# Side-chain changes in a nanobody modelled against a Halogeometricum DUF7344 protein

The target was a DUF7344 domain-containing protein from an unclassified Halogeometricum, and the sequence used may represent a single domain of it.

Target sequence: MTDSRPEQTSAPPSESGSALDSPPQDACYDVLADRRRRYAVESLGECQTPMAVADLADEVAAREHAAPLADVSDEERERVLISLHHLHLPKLADWEVVEYARERGNVSLTPEGERVRAFLDDVTDVLL

The site lay on a helical surface comprising target residues Glu75, Glu78, Arg79, Leu81, Ile82, Ser83, His85, His86, Leu87 and Arg102. The binder was a 112-residue nanobody (VHH), numbered sequentially along its chain rather than by an antibody scheme.

Starting nanobody: EVQLVESGGGLVQAGGSLRLSCVASGIDISNGMLAWYRQPPGNERDWVATIYHSTSLYADSVKGRFTVSRDNAKNTLYLQMNSLEPEDTATYYCWDDYNEIWGQGTLVTVSS

Here is the predicted structure of the unmutated complex.
Amino acid sequence: MTDSRPEQTSAPPSESGSALDSPPQDACYDVLADRRRRYAVESLGECQTPMAVADLADEVAAREHAAPLADVSDEERERVLISLHHLHLPKLADWEVVEYARERGNVSLTPEGERVRAFLDDVTDVLL
Amino acid sequence: EVQLVESGGGLVQAGGSLRLSCVASGIDISNGMLAWYRQPPGNERDWVATIYHSTSLYADSVKGRFTVSRDNAKNTLYLQMNSLEPEDTATYYCWDDYNEIWGQGTLVTVSS
């Protein structure tokens, strides 16, 4: 008499994605949630690594002000450096997005960090 | 030989104030990057505040209530804590970034 319940049309066309082709959702969300962390990940992907944390701070400060570094005050550059060193780089390292050599003051993207950066590039390209 | 010694912790009621001190010996703290961290009972160490040159920065949870400062003549780092809340209960540690050393810690208990 009756068939079972009606078919729910929900599935998007599947792509044969791999199980590990995207970064962990929590890491992407946590990086996206803070503008300074986003800029840090972007800068590490665009520059030769390992990168000195002081140089990273300068790149991030310039991005935040949308201006050449010469137009950014020393105080703001120091605020960025302090926050990277004590807050953002430790979090990024805990999320395995960066390797942070605290003793040397150097930082580089991990392979997972490169995947997160690629995701962020896609998101920012969609801008609207 | 290099040592950081915190003091000034104790029991205080919510809304109260405390001033923590961190006396350094064997190093000159004049222009270093120096920080306060805190470890709530059963939790990991959290960053609280940093001073570097004349620039200070604070964790959001303490901003506007805590002030970090440095007295170079006394080789001492301070943390002025105002409007204390029970959530501020923790062992507070001084950290010197150059030498990568911690102090012994001083316990702050804020009662409701």
């Amino acid at each position: 008499m009756t068939d079972s319940r009606p078919e729910q049309t929900s599935a998007p066309p599947s792509e044969s994605g791999s199980a590990l082709d995207s970064p962990p959702q929590d890491a992407c969300y946590d990086v996206l949630a803070d503008r300074r962390r986003r800029y840090a990940v972007e800068s590490l992907g665009e520059c030769q690594t390992p990168m000195a944390v002081a140089d990273l701070a300068d790149e991030v400060a310039a991005r935040e002000h949308a201006a050449p570094l010469a137009d950014v005050s020393d105080e703001e550059r120091e605020r960025v450096l302090i926050s990277l060193h004590h807050l953002h780089l430790p979090k990024l390292a805990d999320w395995e997005v960066v390797e942070y050599a605290r003793e040397r003051g150097n930082v580089s993207l991990t392979p997972e960090g490169e995947r997160v950066r690629a995701f962020l590039d896609d998101v920012t390209d969609v801008l609207l | 030989e290099v040592q950081l010694v915190e003091s000034g912790g104790g029991l205080v009621q919510a809304g109260g104030s405390l001033r923590l001190s961190c006396v350094a010996s064997g190093i000159d703290i004049s222009n270093g990057m120096l920080a306060w961290y805190r470890q709530p009972p059963g939790n990991e160490r959290d960053w609280v505040a940093t001073i570097y040159h004349s620039t200070s920065l604070y964790a959001d949870s303490v901003k506007g209530r805590f002030t970090v400062s440095r007295d170079n003549a006394k080789n001492t780092l301070y943390l002025q804590m105002n409007s204390l809340e029970p959530e501020d209960t923790a062992t507070y540690y001084c950290w010197d970034d150059y030498n990568e050393i911690w102090g012994q810690g001083t316990l702050v208990t804020v009662s409701s």

All structures and effects on binding described here were computed, not measured. Each mutant was built from the current lead and compared with it. The first lead was the starting nanobody, which could not be placed reliably on the target.

## 1. Thr55 to Asp

Changing binder Thr55 to Asp, in CDR2, gave a mutant that ranked lower. A negative charge replaced a small neutral side chain, but neither design had a dependable pose from which to explain the decline.

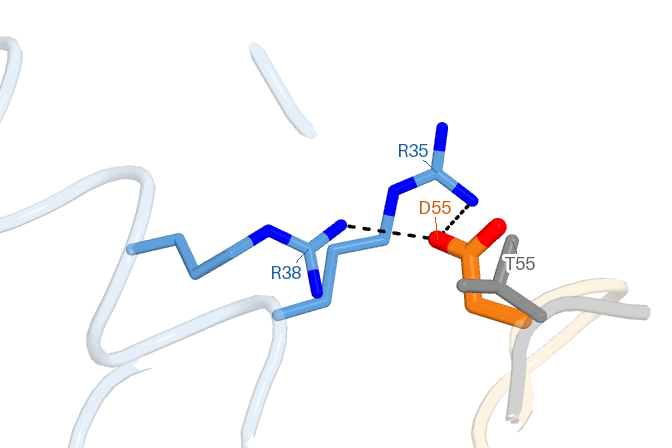
Thr55 to Asp near target Arg35 and Arg38, with the earlier binder overlaid on the mutant's pose (old side chain gray, new orange, target residues blue). Each close-up shows one of several predicted models, with close polar atoms joined by dashes; some don't hold up in repeat predictions, and the text doesn't count them.

## 2. His53 to Lys

His53 to Lys, also in CDR2, left the ranking essentially unchanged. The binder's placement stayed uncertain, so no partner could be assigned to the new positive charge. The change was not kept.

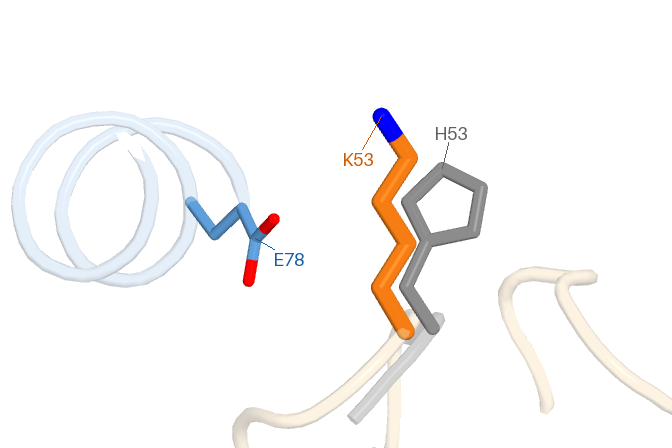
His53 to Lys beside target Glu78.

## 3. Thr50 to Ile

With CDR2 Thr50 changed to Ile, the mutant was inferior by the score. Isoleucine retained the branched shape and lacked the hydroxyl, though the unresolved poses could not show whether that mattered.

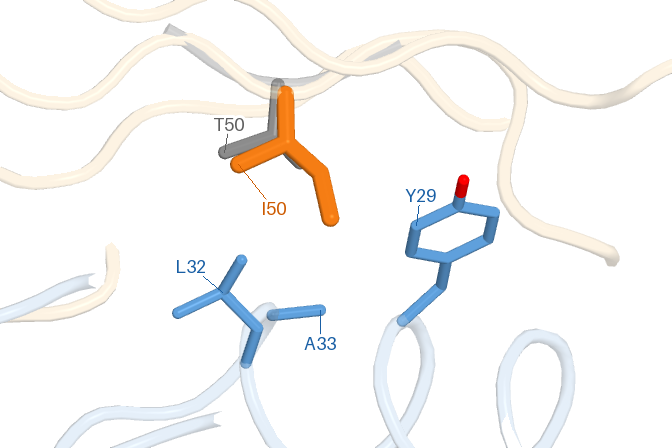
Thr50 to Ile near target Tyr29, Leu32 and Ala33, with the earlier binder overlaid on the mutant's pose.

## 4. Thr55 to His, Leu57 to Met and Asp97 to Leu

Thr55 to His and Leu57 to Met in CDR2, together with Asp97 to Leu in CDR3, were expected to reduce affinity. No trustworthy contacts emerged to distinguish their effects.

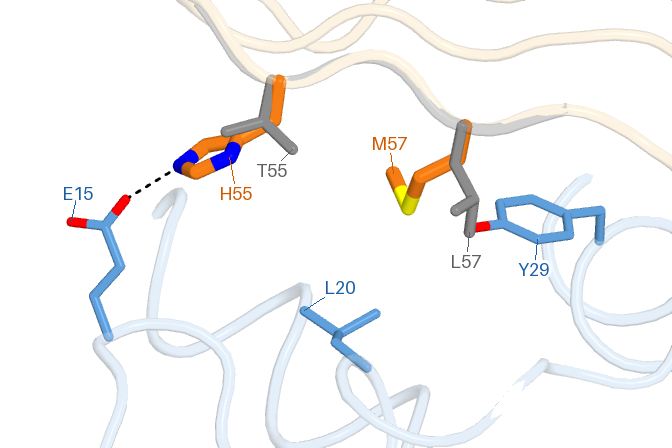
Thr55 to His and Leu57 to Met near target Glu15, Leu20 and Tyr29, with the earlier binder overlaid on the mutant's pose.

## 5. Thr55 to His, Asp97 to Thr and Glu100 to Arg

Combining Thr55 to His with the CDR3 changes Asp97 to Thr and Glu100 to Arg lowered the ranking. CDR3 became more positive, but the pose remained doubtful and no individual change could be blamed.

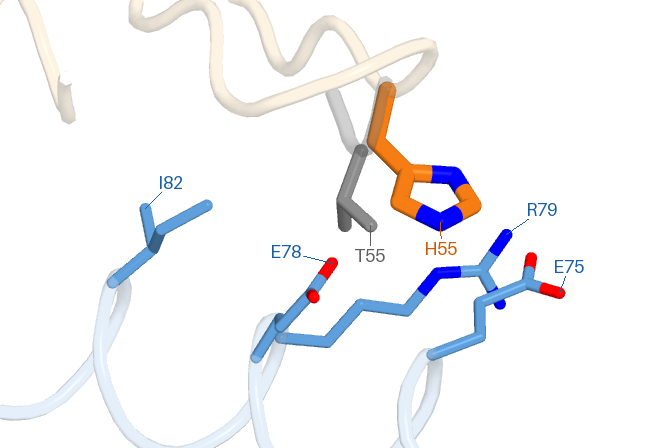
Thr55 to His beside target Glu75, Glu78, Arg79 and Ile82.

## 6. Met33 to Ile, Ala35 to Thr and Asp97 to Gly

The mutant carrying Met33 to Ile and Ala35 to Thr in CDR1, plus Asp97 to Gly, was inferior by the score. It added branching to CDR1 and flexibility to CDR3 without settling on the target, leaving the cause unknown.

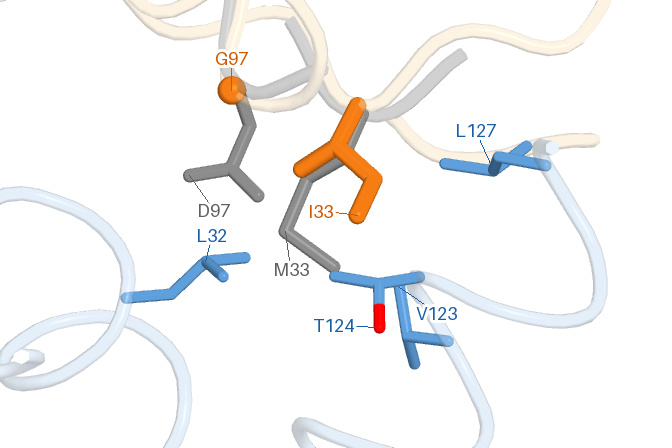
Met33 to Ile and Asp97 to Gly near target Leu32, Val123, Thr124 and Leu127, with the earlier binder overlaid on the mutant's pose.

## 7. Tyr52 to Lys

Tyr52 to Lys, in CDR2, was expected to reduce affinity. A broad aromatic ring gave way to a flexible charged chain, although neither model was reliable enough to reveal a lost contact.

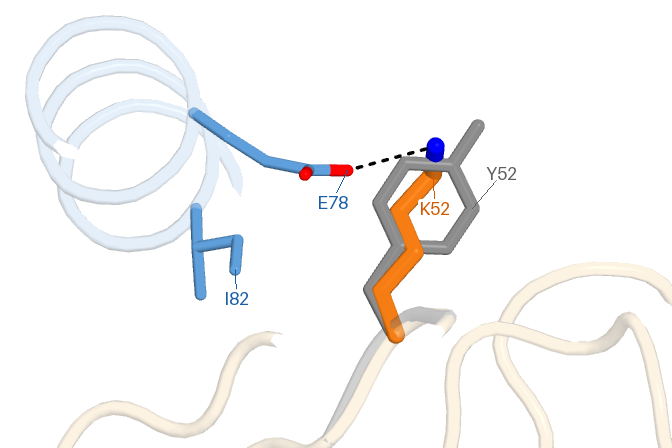
Tyr52 to Lys near target Glu78 and Ile82, with the earlier binder overlaid on the mutant's pose.

## 8. Tyr98 to Trp

When CDR3 Tyr98 was changed to Trp, the modelled interface improved. The nanobody now adopted a defined pose, with CDR2 against the helix bearing target Glu78 and Ile82. Trp98 itself made no persistent contact with the target, so contacts did not explain the gain; the larger ring may have influenced the loop's shape. This mutant became the current lead.

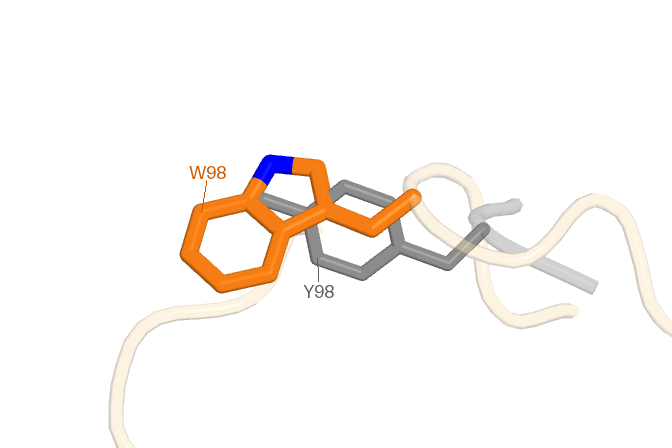
Tyr98 to Trp, with no target residue close enough to be drawn.

## 9. Thr55 to Ser

Thr55 to Ser ranked lower than the current lead. Binder Thr55 had formed a hydrogen bond to target Glu78 while resting against Glu78, Arg79 and Ile82. Serine retained a hydroxyl, yet the pose became uncertain, suggesting that threonine's methyl group helped to fill the space or orient the bond.

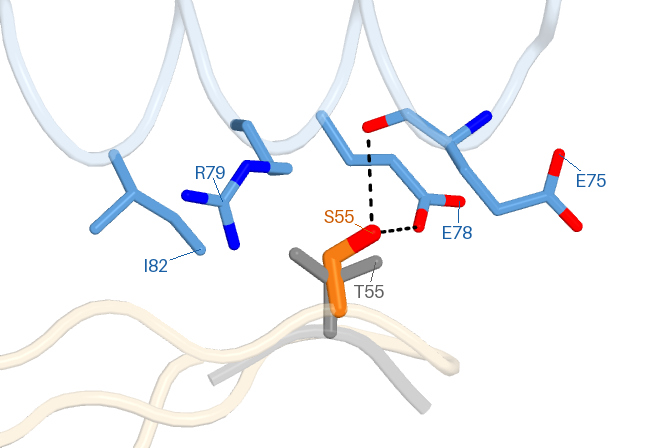
Thr55 to Ser beside target Glu75, Glu78, Arg79 and Ile82.

## 10. Thr55 to His

Thr55 to His, this time alone, caused the modelled interface to deteriorate sharply. The mutant could no longer be placed with confidence. An imidazole was probably too bulky to reproduce threonine's close fit and hydrogen bond at target Glu78.

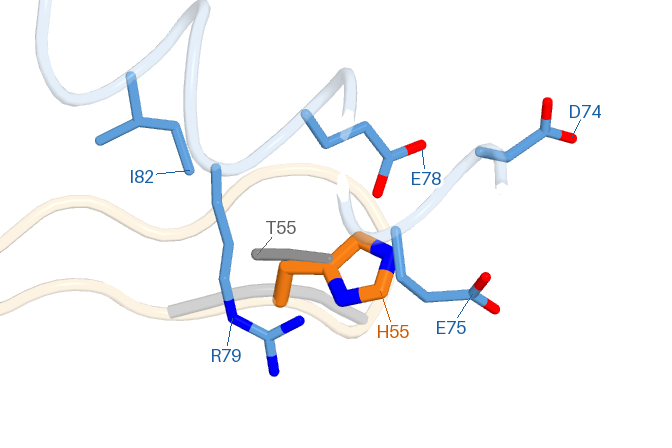
Thr55 to His overlaid on the lead's pose, near target Asp74, Glu75, Glu78, Arg79 and Ile82.

## 11. Ala35 to Leu, His53 to Ser and Leu57 to Thr

Ala35 to Leu, His53 to Ser and Leu57 to Thr together ranked much lower. In the lead, binder Ala35 grazed target His86, His53 lay against Glu78, and Leu57 covered Ile82 and Ser83. The mutant had no well-defined pose. Crowding at position 35 or reduced coverage by the shorter CDR2 side chains could each have contributed.

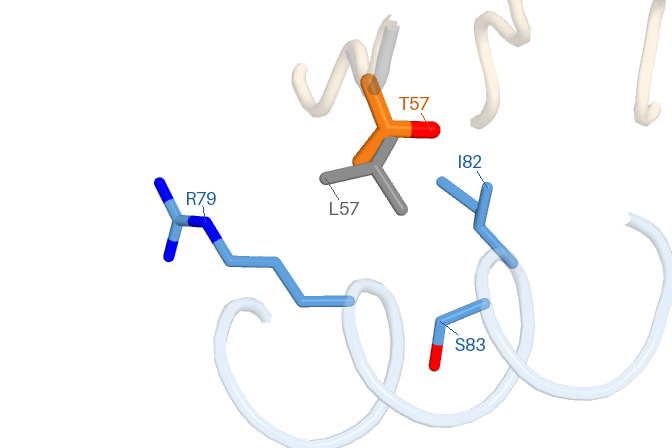
Leu57 to Thr overlaid on the lead's pose, near target Arg79, Ile82 and Ser83.

## 12. Leu57 to Met

Leu57 to Met made no appreciable difference to the score. Methionine preserved the contacts with target Ile82 and Ser83 and also reached Arg79. Another nonpolar chain of similar size was apparently tolerated, but the extra reach brought no advantage and Leu57 was retained.

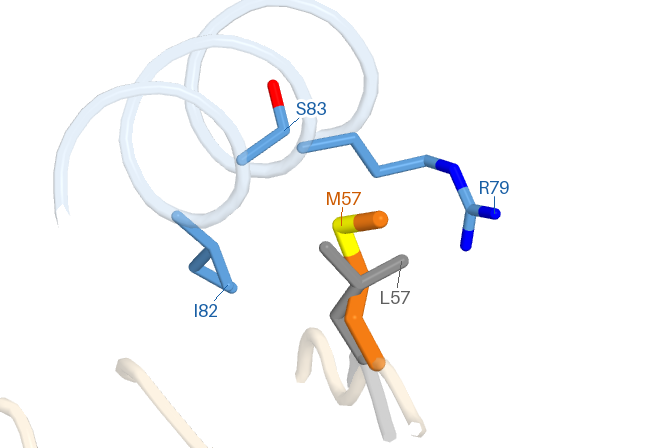
Leu57 to Met beside target Arg79, Ile82 and Ser83.

## 13. Asp97 to Thr

Asp97 to Thr was expected to enhance affinity greatly. Binder Asp97 had only brushed target His85, whereas threonine sat against it and formed a hydrogen bond to His86. The neighbouring binder Trp98 also came into contact with His85. A small neutral hydroxyl side chain probably fitted close to these histidines more readily than a carboxylate, which is costly to strip of water.

The mutant became the current lead. The same change had appeared in the lower-ranking mutant 5, where Trp98 was absent and other changes accompanied it.

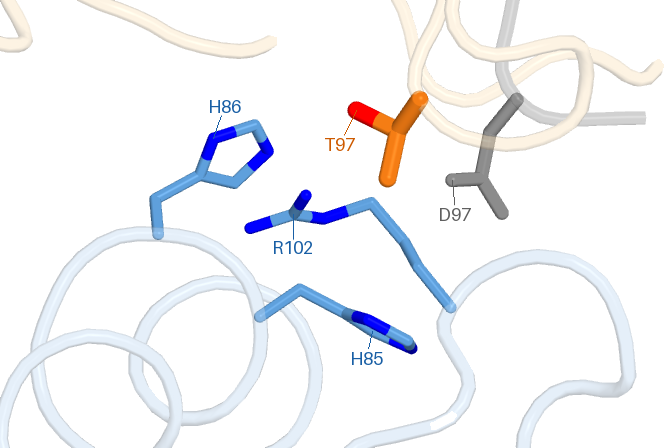
Asp97 to Thr beside target His85, His86 and Arg102.

## 14. Thr50 to His, Thr55 to Arg and Ser56 to Asn

With Thr50 to His, Thr55 to Arg and Ser56 to Asn in CDR2, the modelled interface deteriorated severely. Binder Thr50 had touched target Ile82 and hydrogen-bonded to His86, Thr55 had bonded to Glu78, and Ser56 had skimmed Arg79. All the replacements were larger, and the loss of a dependable pose suggested crowding against the helix, though their effects could not be separated.

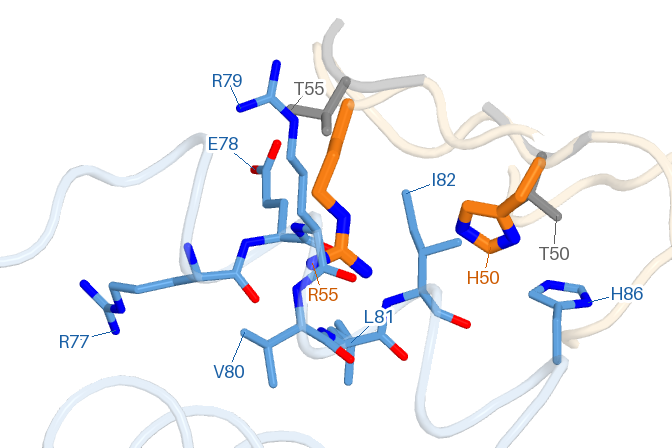
Thr55 to Arg and Thr50 to His overlaid on the lead's pose, near target Glu78, Arg79, Ile82 and His86.

## 15. His53 to Arg, Asn99 to Arg and Glu100 to Gly

His53 to Arg, combined with Asn99 to Arg and Glu100 to Gly in CDR3, was superior by the score. Binder Arg53 formed a salt bridge with target Glu78, replacing histidine's hydrogen bond. Arg99 lightly touched target Arg102, where Asn99 had made no lasting contact. Gly100 gave up most of glutamate's contact with Arg102 and its hydrogen bond to the backbone of target Glu103, while the backbone of binder Thr97 gained a hydrogen bond to Arg102.

Charge pairing and a more adaptable CDR3 were both plausible explanations, but neither was isolated. All three changes passed into the current lead.

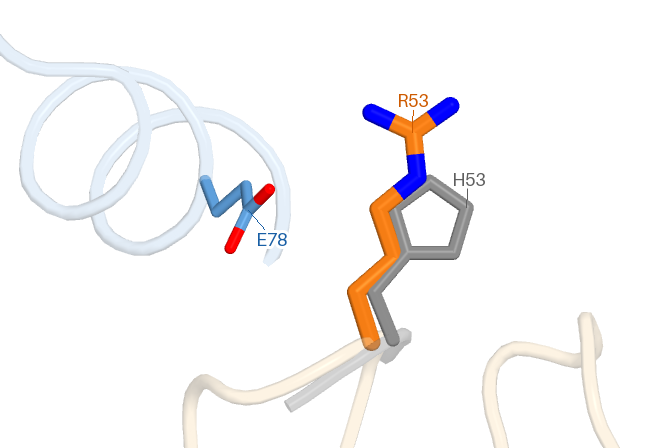
His53 to Arg beside target Glu78.

## 16. Met33 to Ile, Leu57 to Ile and Trp98 to Phe

The mutant with Met33 to Ile, Leu57 to Ile and Trp98 to Phe ranked far lower. Binder Met33 had spanned target Leu81, Ile82 and His85, Leu57 had lain along Arg79, Ile82 and Ser83, and Trp98 had rested on His85. The pose became unreliable even though every replacement was hydrophobic, suggesting that shape and reach mattered at one or more of these positions.

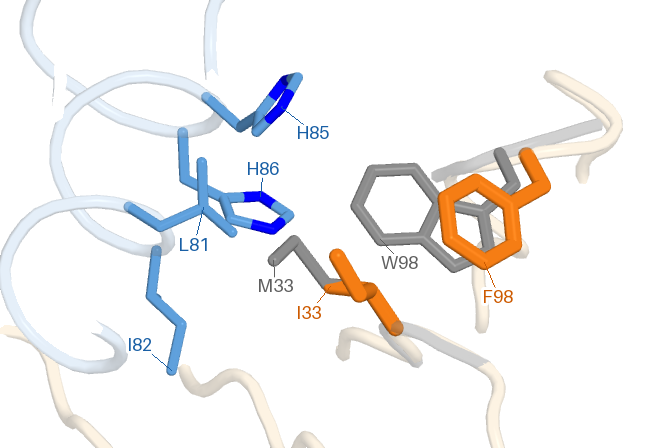
Met33 to Ile and Trp98 to Phe overlaid on the lead's pose, near target Leu81, Ile82, His85 and His86.

## 17. Tyr52 to Lys, Thr55 to Val and Arg99 to Ser

Tyr52 to Lys, Thr55 to Val and Arg99 to Ser were together expected to reduce affinity markedly. Binder Lys52 kept tyrosine's contacts with target Glu78, Leu81 and Ile82 and added a salt bridge to Glu78. Val55 stayed against the helix but could not hydrogen-bond to Glu78, and Ser99 lost the slight contact with target Arg102. Binder Trp95 gained contact with His86.

The new contacts evidently did not compensate for the losses. Removal of the aromatic ring or the threonine hydroxyl may have been costly, consistent with the earlier single changes at positions 52 and 55.

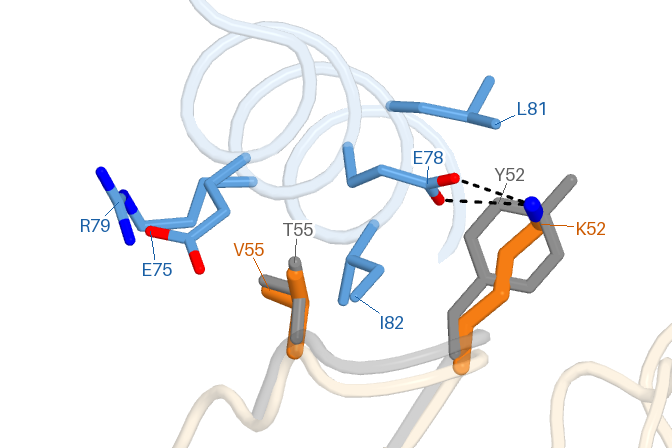
Thr55 to Val and Tyr52 to Lys beside target Glu75, Glu78, Arg79, Leu81 and Ile82.

## 18. Thr97 to Phe

Thr97 to Phe was far inferior by the score. Threonine had contacted target His85 and hydrogen-bonded to His86 and, through its backbone, to Arg102. Phenylalanine lacked the hydroxyl and was probably too large for this space, and the binder's placement became uncertain.

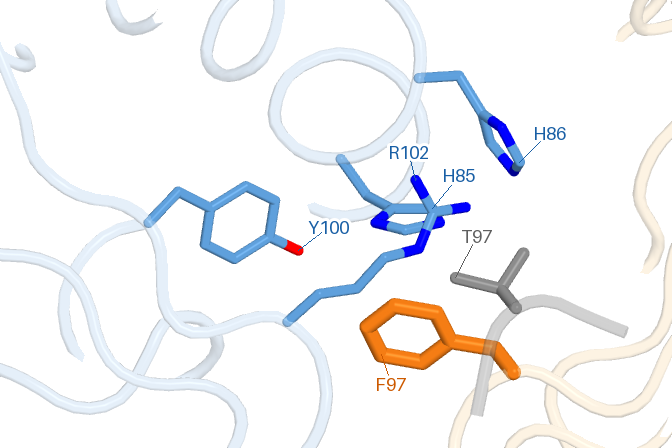
Thr97 to Phe beside target His85, His86, Tyr100 and Arg102.

## 19. Leu57 to Lys

After Leu57 was changed to Lys, the modelled interface deteriorated greatly. Leucine's fit along target Arg79, Ile82 and Ser83 gave way to an ill-defined pose. Because methionine had been tolerated, the likely problem was a positive charge beside Arg79 and the nonpolar Ile82.

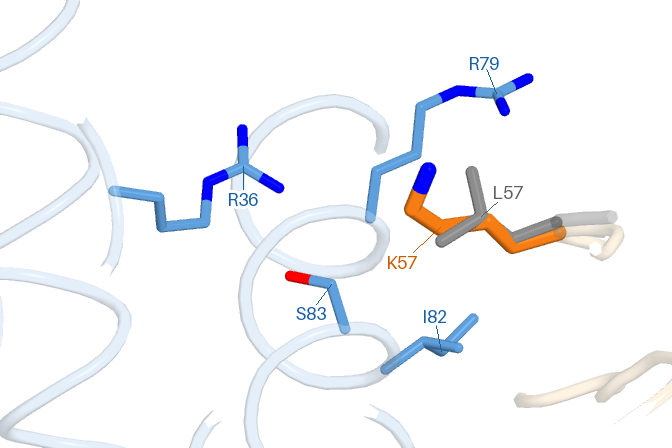
Leu57 to Lys near target Arg36, Arg79, Ile82 and Ser83.

## Final design and preferences of the site

The best design was mutant 15, which carried His53 to Arg, Asp97 to Thr, Tyr98 to Trp, Asn99 to Arg and Glu100 to Gly. It ranked far higher than the starting nanobody and had a confidently predicted interface.

Final nanobody: EVQLVESGGGLVQAGGSLRLSCVASGIDISNGMLAWYRQPPGNERDWVATIYRSTSLYADSVKGRFTVSRDNAKNTLYLQMNSLEPEDTATYYCWDTWRGIWGQGTLVTVSS

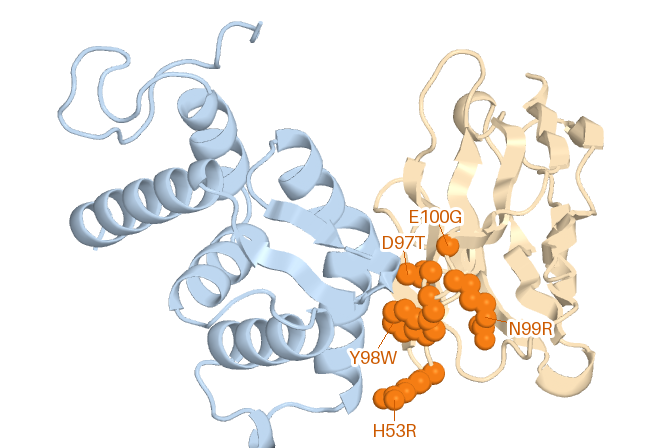
The final complex, with the target pale blue, the binder pale orange and side chains that differ from the start as orange spheres.

The predictions favored nonpolar cover over target Leu81 and Ile82, with closely fitted polar partners on either side. Binder Met33, Tyr52 and Leu57 supplied that cover, and methionine also served at position 57. At target Glu78, they favored the hydroxyl and compact branching of binder Thr55. Arg53 added a salt bridge there, although it was tested only in combination.

Around target His85 and His86, the predictions favored small hydrogen-bonding threonines at binder positions 50 and 97, surrounded by aromatic residues. Trp98 lay on His85, while the unvaried framework residues Tyr37 and Trp47 met His86, with Tyr37 forming a hydrogen bond and Trp47 extending to Leu87. Binder Trp95 and the Thr97 backbone engaged target Arg102.

The predictions disfavored replacing Thr55, removing the hydroxyl at position 50, introducing lysine at 52 or 57, and placing aspartate or a bulky ring at 97. An added salt bridge or a similarly hydrophobic replacement did not ensure a higher rank, and the site appeared to need side chains of the right size and shape as well as the right chemistry.